Target, a protein kinase domain-containing protein from Escherichia coli: MEEQHGNYFIKRIQLIGRGAFGFVEHVKVYNLNKGECGDYARKVLAPEKPELLAQIEQFRRRFKREVVYQSHCVHSNIVPIYLCDLFAENPWFIMDKAECDLEHEITNNLLTTDQKISIVKMVLDGVAHIHAKGYLHRDIKPFNVLRFSDGTYKVSDFGLGFVE

Starting minibinder: EEDEDFFSTKEILEELLKFLLENKDEFIKGKIKVYKIEPKDPKEKKKSFLSYKILKFMQRLLAK

Predicted complex (target, then binder):
Amino acid sequence: MEEQHGNYFIKRIQLIGRGAFGFVEHVKVYNLNKGECGDYARKVLAPEKPELLAQIEQFRRRFKREVVYQSHCVHSNIVPIYLCDLFAENPWFIMDKAECDLEHEITNNLLTTDQKISIVKMVLDGVAHIHAKGYLHRDIKPFNVLRFSDGTYKVSDFGLGFVE
Amino acid sequence: EEDEDFFSTKEILEELLKFLLENKDEFIKGKIKVYKIEPKDPKEKKKSFLSYKILKFMQRLLAK
Repeated sequence: MEEQHGNYFIKRIQLIGRGAFGFVEHVKVYNLNKGECGDYARKVLAPEKPELLAQIEQFRRRFKREVVYQSHCVHSNIVPIYLCDLFAENPWFIMDKAECDLEHEITNNLLTTDQKISIVKMVLDGVAHIHAKGYLHRDIKPFNVLRFSDGTYKVSDFGLGFVE
Repeated sequence: EEDEDFFSTKEILEELLKFLLENKDEFIKGKIKVYKIEPKDPKEKKKSFLSYKILKFMQRLLAK
């Protein structure tokens, strides 16, 4: 059950989350000699509702723009993109697997005020970098701010929000 | 010239952070109202949109 993409094999493990425009799934990535590179998240453009499918070319263009803009922004508070296929039937890209999103932490009251202030500072540092690269900021919402195991928060989703 | 070439989001972001820090309790209590007003001056539209988006994020994160 492995997909080949260039020098890599990708194995789907499980669904992480789904929204209107697609889903995020846990994958394992292997190099050509079958050495495991690790566990990652893959974001897939896959709308299900007919009204969204009727506009699929518009969403493919926005998804491509997201990948291009995000890959140009190399910063500690911006989620890096490692691999993508923009021409697949369902376009996708691969990124680090986050521990959770900020919306989850807000909804479950898991953050102190001091932690929230620290997160704002990290998000604003990421947004500043996006703007310095000449891109306009995107839809900054807690669903698009991801927590990673090193305690950093990173901005993702430069175009399409998968979760409403 | 100066409107486009000298526009810096860094200054606006720093002012927004300062506003958050000076009004932390008001954010927590949900007393900060964030409105989307479209300025008549196109040059101010970009600044207003940025401020709106960031303030909405701060409001969502801080308010109980």

All structures and binding effects here come from computation, not measurement.

## Candidate 1

Against the target, the p.Leu17Tyr+p.Lys64Gln form is predicted to perform better than the starting design. In binder helix 1, Leu17 packs against target Lys121, while the larger tyrosine also reaches Ile117, Val120 and Leu124, plausibly covering more hydrophobic surface. Terminal Gln64 makes no lasting contact, and binder Phe49 leaves target His137. This becomes the parent sequence.

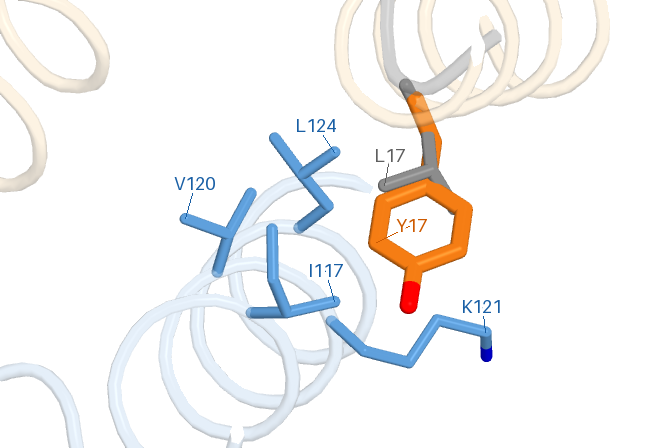
p.Leu17Tyr beside target Ile117, Val120, Lys121 and Leu124, with the old side chain gray, the new one orange and target residues blue. In every panel, a dashed line is a polar contact in that particular model; the text counts only contacts that most of the models share.

## Candidate 2

Against the target, the p.Glu2Arg+p.Phe49Asp+p.Leu62Met variant is predicted to outperform the parent sequence. In binder helix 2, flexible Met62 keeps leucine's contact with target Lys116 and adds Ile117. Positions 2 and 49 hold no steady contact before or after, though their charge changes could contribute. All three substitutions are carried into the new parent sequence.

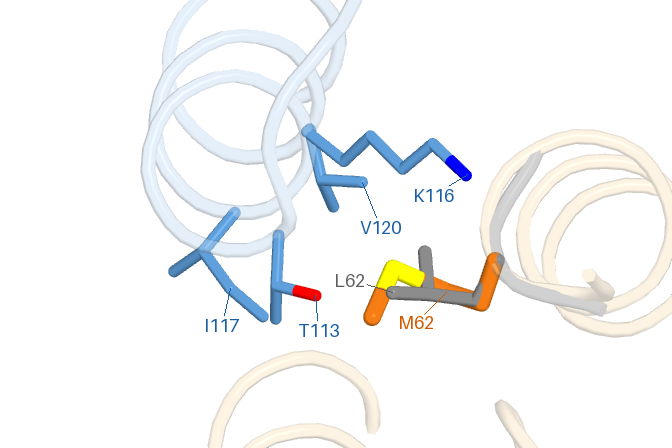
p.Leu62Met with target Thr113, Lys116, Ile117 and Val120.

## Candidate 3

Status of p.Ser51Lys+p.Lys53Arg+p.Ile54Met: predicted affinity about level with the parent sequence, which stays. In helix 2, Met54 adds target Val127 to isoleucine's Leu124 and Ile140. Arg53 rests against target Arg138, which lysine only grazes, and position 51 remains uninvolved. Binder Tyr17 loses target Val120, perhaps offsetting the new packing.

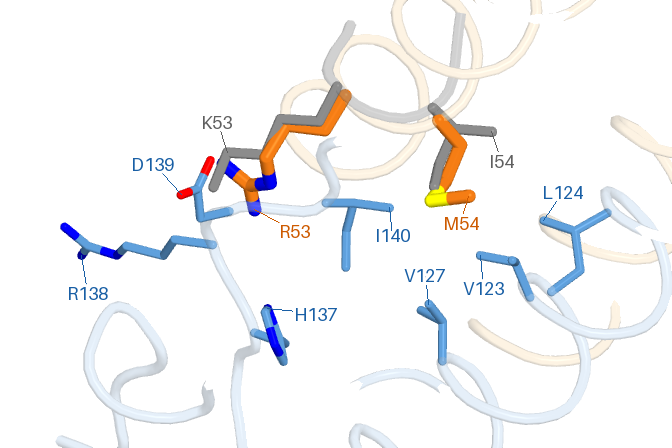
p.Ile54Met and p.Lys53Arg near target Leu124, Val127, Arg138 and Ile140.

## Candidate 4

The model suggests that p.Glu44Gln+p.Lys53Arg leaves affinity lower than before. Position 44 stays clear of the target. Arg53 gains a hydrogen bond to the backbone of target Arg138, so the contacts do not explain the decline.

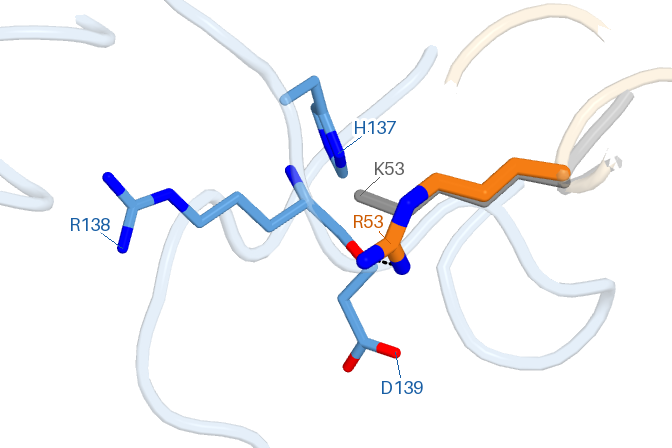
p.Lys53Arg beside target His137, Arg138 and Asp139.

## Candidate 5

Against the target, the p.Ile12Leu+p.Lys53Arg+p.Ile54Met form is predicted to do worse than the parent sequence. Position 12 makes no contact, and Met54 keeps isoleucine's partners. Arg53 hydrogen-bonds to the backbone of target Arg138 but brings two positive charges close. That repulsion, or binder Tyr17 again losing target Val120, may contribute.

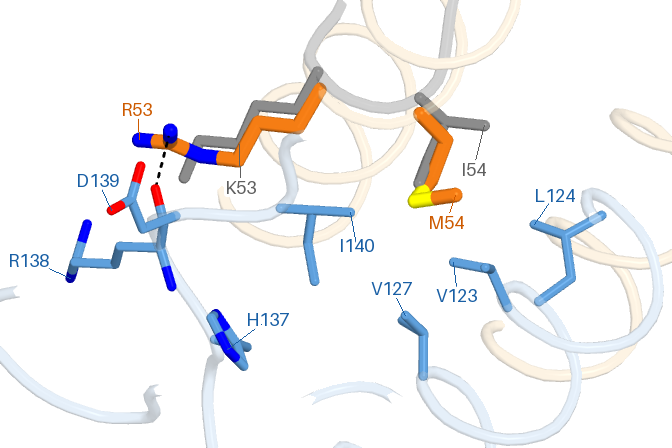
p.Ile54Met and p.Lys53Arg near target Leu124, Arg138 and Ile140.

## Candidate 6

Against the target, the p.Ile54Tyr+p.Phe57Met+p.Leu61Trp variant is predicted to perform far worse than the parent sequence. No reliable bound structure emerges. In the parent's helix 2, Phe57 sits among target Leu102, Val123, Ile140, Lys141, Pro142 and Val145, flanked by binder Ile54 and Leu61. Removing its ring while enlarging both neighbours probably spoils the fit.

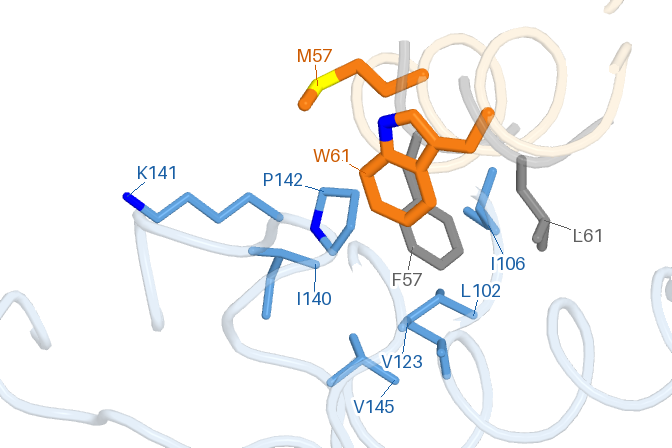
p.Leu61Trp and p.Phe57Met near target Leu102, Ile106, Val123 and Pro142.

## Candidate 7

Status of p.Phe6Glu+p.Leu61Met: predicted affinity diminished versus the parent sequence. Neither residue at position 6 holds a contact. Met61 keeps leucine's packing against target Leu102, Ile106, Lys116 and Ile119 and adds Val120. However, binder Phe57 trades target Val145 for Val120, suggesting that the longer chain nudges the ring.

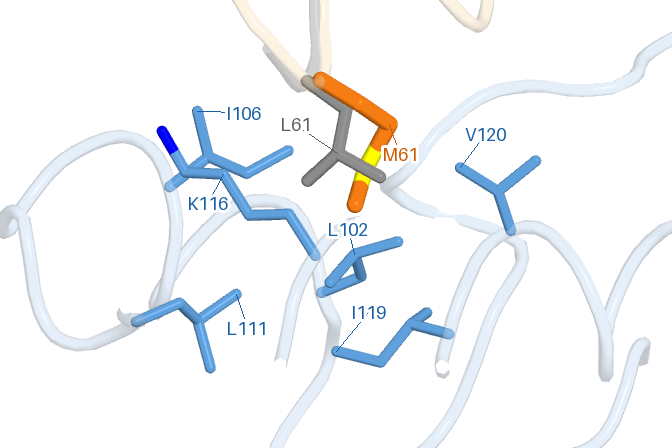
p.Leu61Met among target Leu102, Ile106, Lys116, Ile119 and Val120.

## Candidate 8

The model suggests that p.Leu20Ala+p.Leu21Val+p.Arg60Ile leaves affinity far lower than before. In helix 1, Ala20 is too short to keep leucine's packing against target Val120, while position 21 still only brushes Ile117. In helix 2, Ile60 meets target Pro142, giving up arginine's salt bridge to Glu103 and contact with Ile106. Binder Tyr17 also loses packing, so several causes are possible.

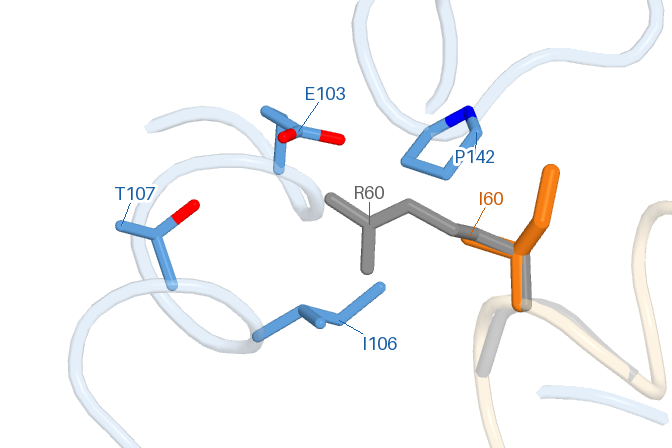
p.Arg60Ile near target Glu103, Ile106 and Pro142.

## Candidate 9

Against the target, the p.Phe6Val+p.Thr9Lys+p.Leu13Phe form is predicted to fare far worse than the parent sequence. In helix 1, Lys9 loses threonine's contact with target His131. Phe13 reaches that histidine while keeping Val127 and Ala128, and position 6 remains uninvolved. This patch may prefer the more compact originals.

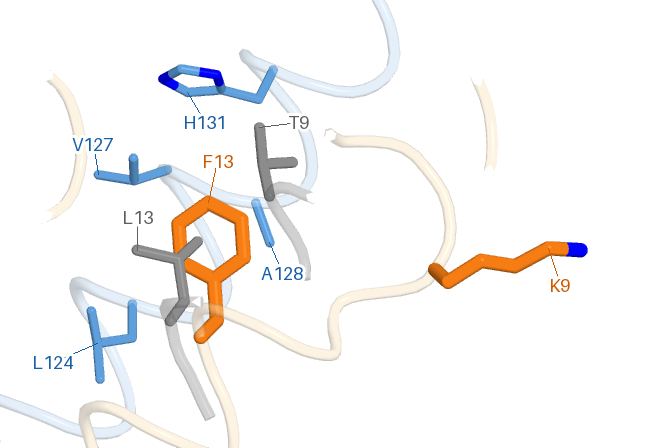
p.Leu13Phe and p.Thr9Lys near target Val127, Ala128 and His131.

## Candidate 10

Against the target, the p.Glu1Asp+p.Arg2Glu+p.Leu61Phe variant is predicted to fall far below the parent sequence. Positions 1 and 2 stay off the interface. Phe61 adds target Leu111 and Val120, but binder Phe57 loses target Val123 and Val145, and binder Arg60 loses target Ile106. The added ring seems to crowd its neighbours.

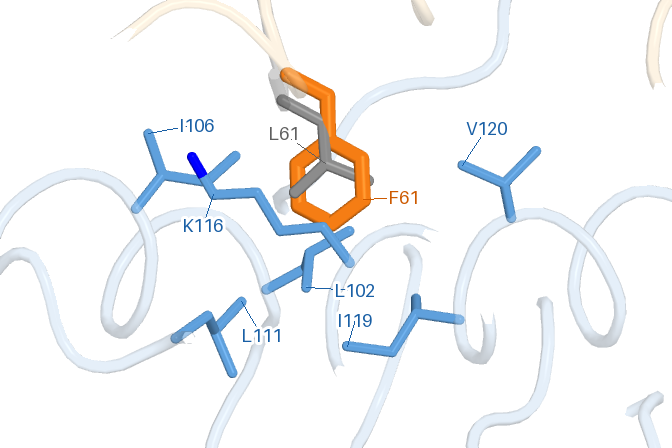
p.Leu61Phe among target Leu102, Ile106, Leu111, Lys116 and Val120.

## Candidate 11

Status of p.Lys53Asp+p.Arg60Met: predicted affinity roughly retained from the parent sequence, which stays. Met60 exchanges arginine's contacts with target Glu103 and Ile106 for Pro142. Asp53 only skims target Arg138, but a negative charge there might compensate for the lost salt bridge.

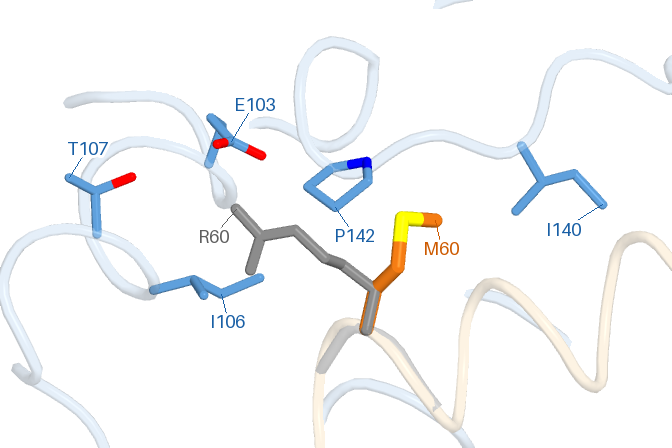
p.Arg60Met near target Glu103, Ile106 and Pro142.

## Candidate 12

The model suggests that p.Lys53Met+p.Leu61Tyr leaves affinity far lower than before. The binder's placement is too uncertain to assign contacts. Lys53 is peripheral in the parent, so replacing well-packed Leu61 with another aromatic residue is the likelier cause.

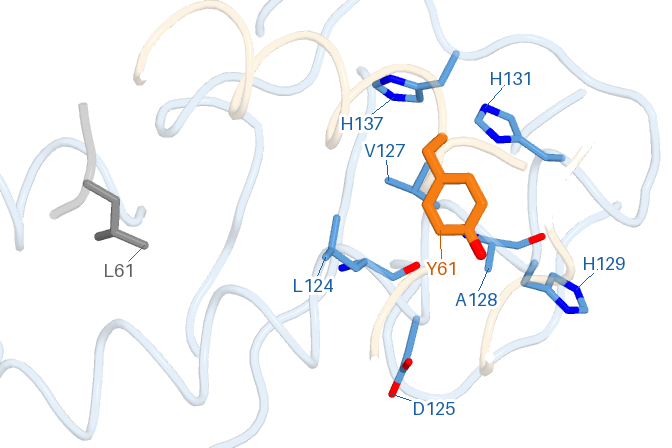
p.Leu61Tyr, with the variant laid onto the earlier design's pose, shown with target Leu124, Val127, His131 and His137.

## Candidate 13

Against the target, the p.Glu1Thr+p.Arg60Met form is predicted to perform far worse than the parent sequence. Position 1 makes no contact, and Met60 again swaps target Glu103 and Ile106 for Pro142. The contrast with candidate 11 could reflect compensation by Asp53 there, but the accompanying substitutions differ at both positions 1 and 53.

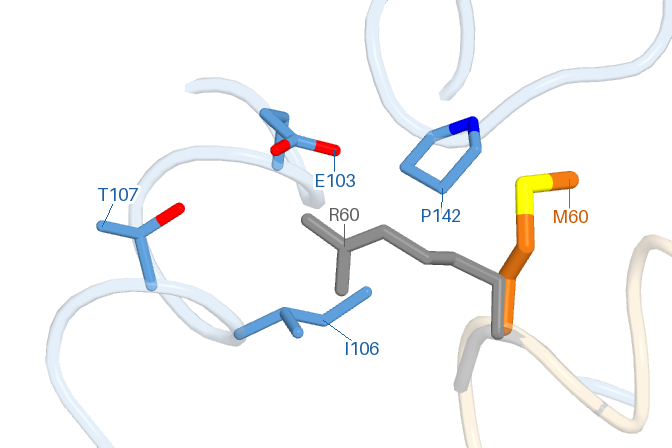
p.Arg60Met with target Glu103, Ile106, Thr107 and Pro142.

## Candidate 14

Against the target, the p.Leu13Met+p.Leu20Val+p.Leu50Phe variant is predicted to do far worse than the parent sequence. Met13 adds target Leu124, and Phe50 in helix 2 extends from His131 to Val127 and Leu136. The shorter Val20, however, hardly reaches target Val120, and binder Tyr17 loses Val120 and Leu124. As in candidate 8, shrinking position 20 may loosen helix 1.

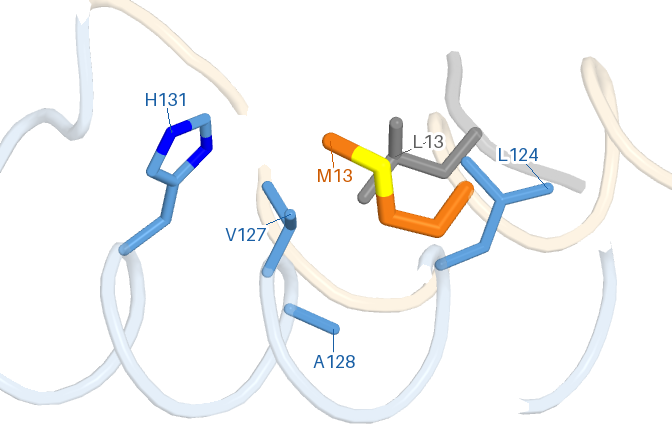
p.Leu13Met beside target Leu124, Val127, Ala128 and His131.

## Candidate 15

Status of p.Arg2Tyr+p.Tyr17Glu+p.Arg60Lys: predicted affinity greatly diminished versus the parent sequence. Position 2 remains uninvolved, and Lys60 preserves the salt bridge to target Glu103 while moving from Ile106 to Pro142. Glu17 only brushes target Lys121 and Leu124. Replacing the ring with a charge on this largely hydrophobic patch is probably costly.

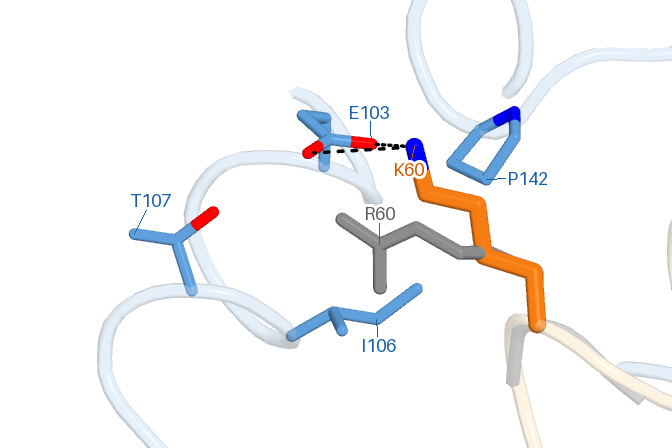
p.Arg60Lys near target Glu103, Ile106 and Pro142.

## Candidate 16

The model suggests that p.Thr9Gln+p.Leu21Met+p.Met58Leu leaves affinity far lower than before. In the parent, Thr9 contacts target His131, Leu21 grazes Ile117, and Met58 in helix 2 packs against Val120. The variant yields no dependable complex, leaving the cause unresolved.

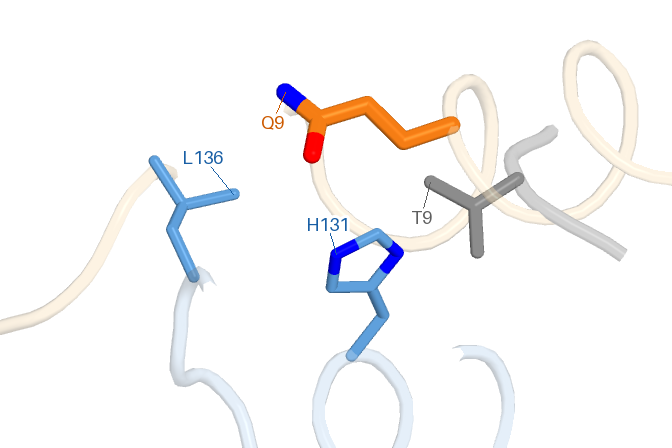
p.Thr9Gln near target His131 and Leu136.

## Candidate 17

Against the target, the p.Lys24Ser+p.Lys53Arg form is predicted to fall far short of the parent sequence. In helix 1, Lys24 lies along target Thr113 and Ile117, which serine no longer reaches. Arg53 only skims the target loop around Arg138. The lost packing of lysine's long carbon chain is a plausible cause.

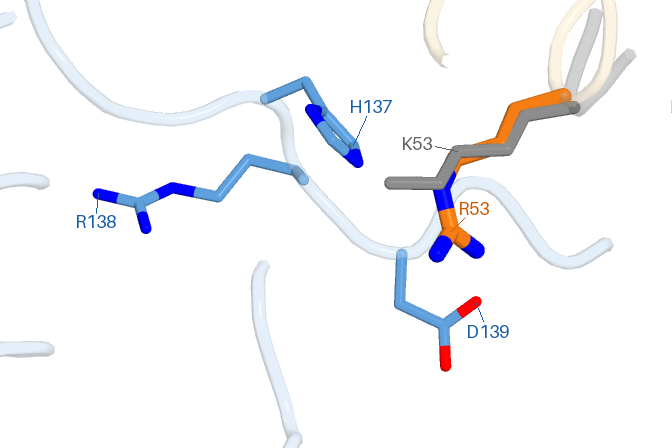
p.Lys53Arg with target His137, Arg138 and Asp139.

## Candidate 18

Against the target, the p.Ile28Asn+p.Phe57Ser variant is predicted to perform far worse than the parent sequence. No trustworthy binding mode is found. In the parent, Ile28 merely grazes target Thr113, whereas Phe57 fills a hydrophobic pocket that small, polar serine would probably leave empty.

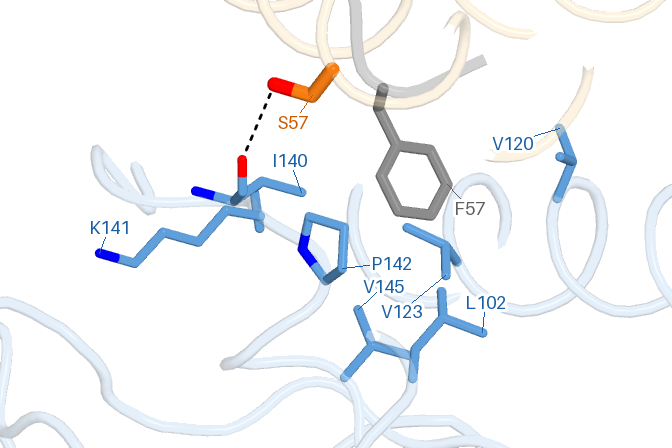
p.Phe57Ser among target Leu102, Val123, Ile140, Pro142 and Val145.

## Candidate 19

Status of p.Lys24Arg+p.Leu61Met: predicted affinity reduced from the parent sequence. Arg24 gains a salt bridge to target Asp114 and keeps Ile117 but loses Thr113. Met61 adds target Val120, while binder Phe57 loses target Val145 and binder Met62 loses target Lys116. The repeat of candidate 7's shift suggests that Met61 disturbs the ring.

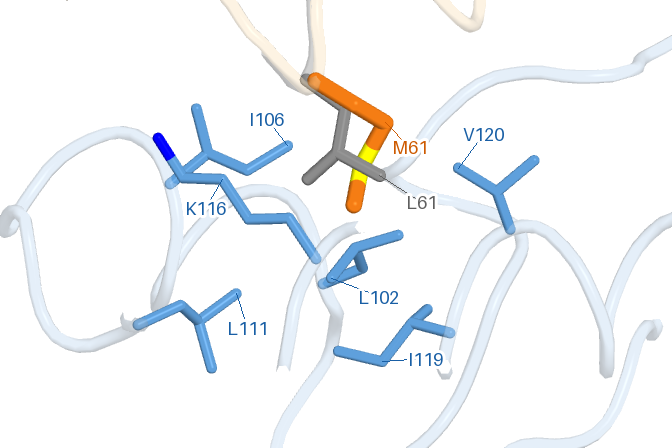
p.Leu61Met with target Leu102, Ile106, Lys116, Ile119 and Val120.

## What the predictions favor

The best design is candidate 2, carrying p.Glu2Arg+p.Leu17Tyr+p.Phe49Asp+p.Leu62Met+p.Lys64Gln. It has a confidently modelled interface and is predicted to bind far better than the starting design.

Final sequence: ERDEDFFSTKEILEELYKFLLENKDEFIKGKIKVYKIEPKDPKEKKKSDLSYKILKFMQRLMAQ

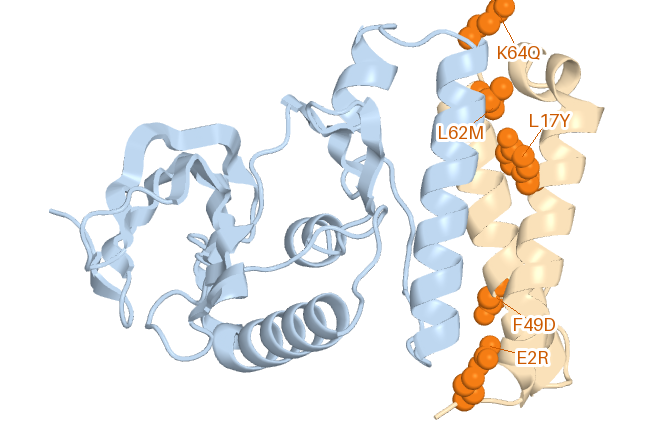
The final complex, with the target pale blue, the binder pale orange and side chains that differ from the start as orange spheres.

No substitution was tried alone, so individual preferences are inferences. The predictions favor a hydrophobic core on binder helix 2: aromatic Phe57 between target Leu102, Val123 and the Ile140–Val145 stretch, and aliphatic Leu61 against target Ile106, Lys116 and Ile119. Nonpolar Leu50, Ile54, Met58 and Met62 support it. At the edge, Arg60 pairs with target Glu103, although methionine is tolerated alongside Asp53.

On binder helix 1, they favor compact Thr9 at target His131, Leu13 at Val127 and Ala128, a broad Tyr17 ring across Ile117, Val120, Lys121 and Leu124, a full-sized Leu20 at Val120, and long Lys24 along Thr113 and Ile117.

They argue against removing the ring at 57, placing methionine or aromatics at 61, shortening 20 or 24, and putting an acidic residue at 17, while arginine at 53 shows no benefit. Added contacts are not favored when they come at the expense of the packing of Phe57 or Tyr17.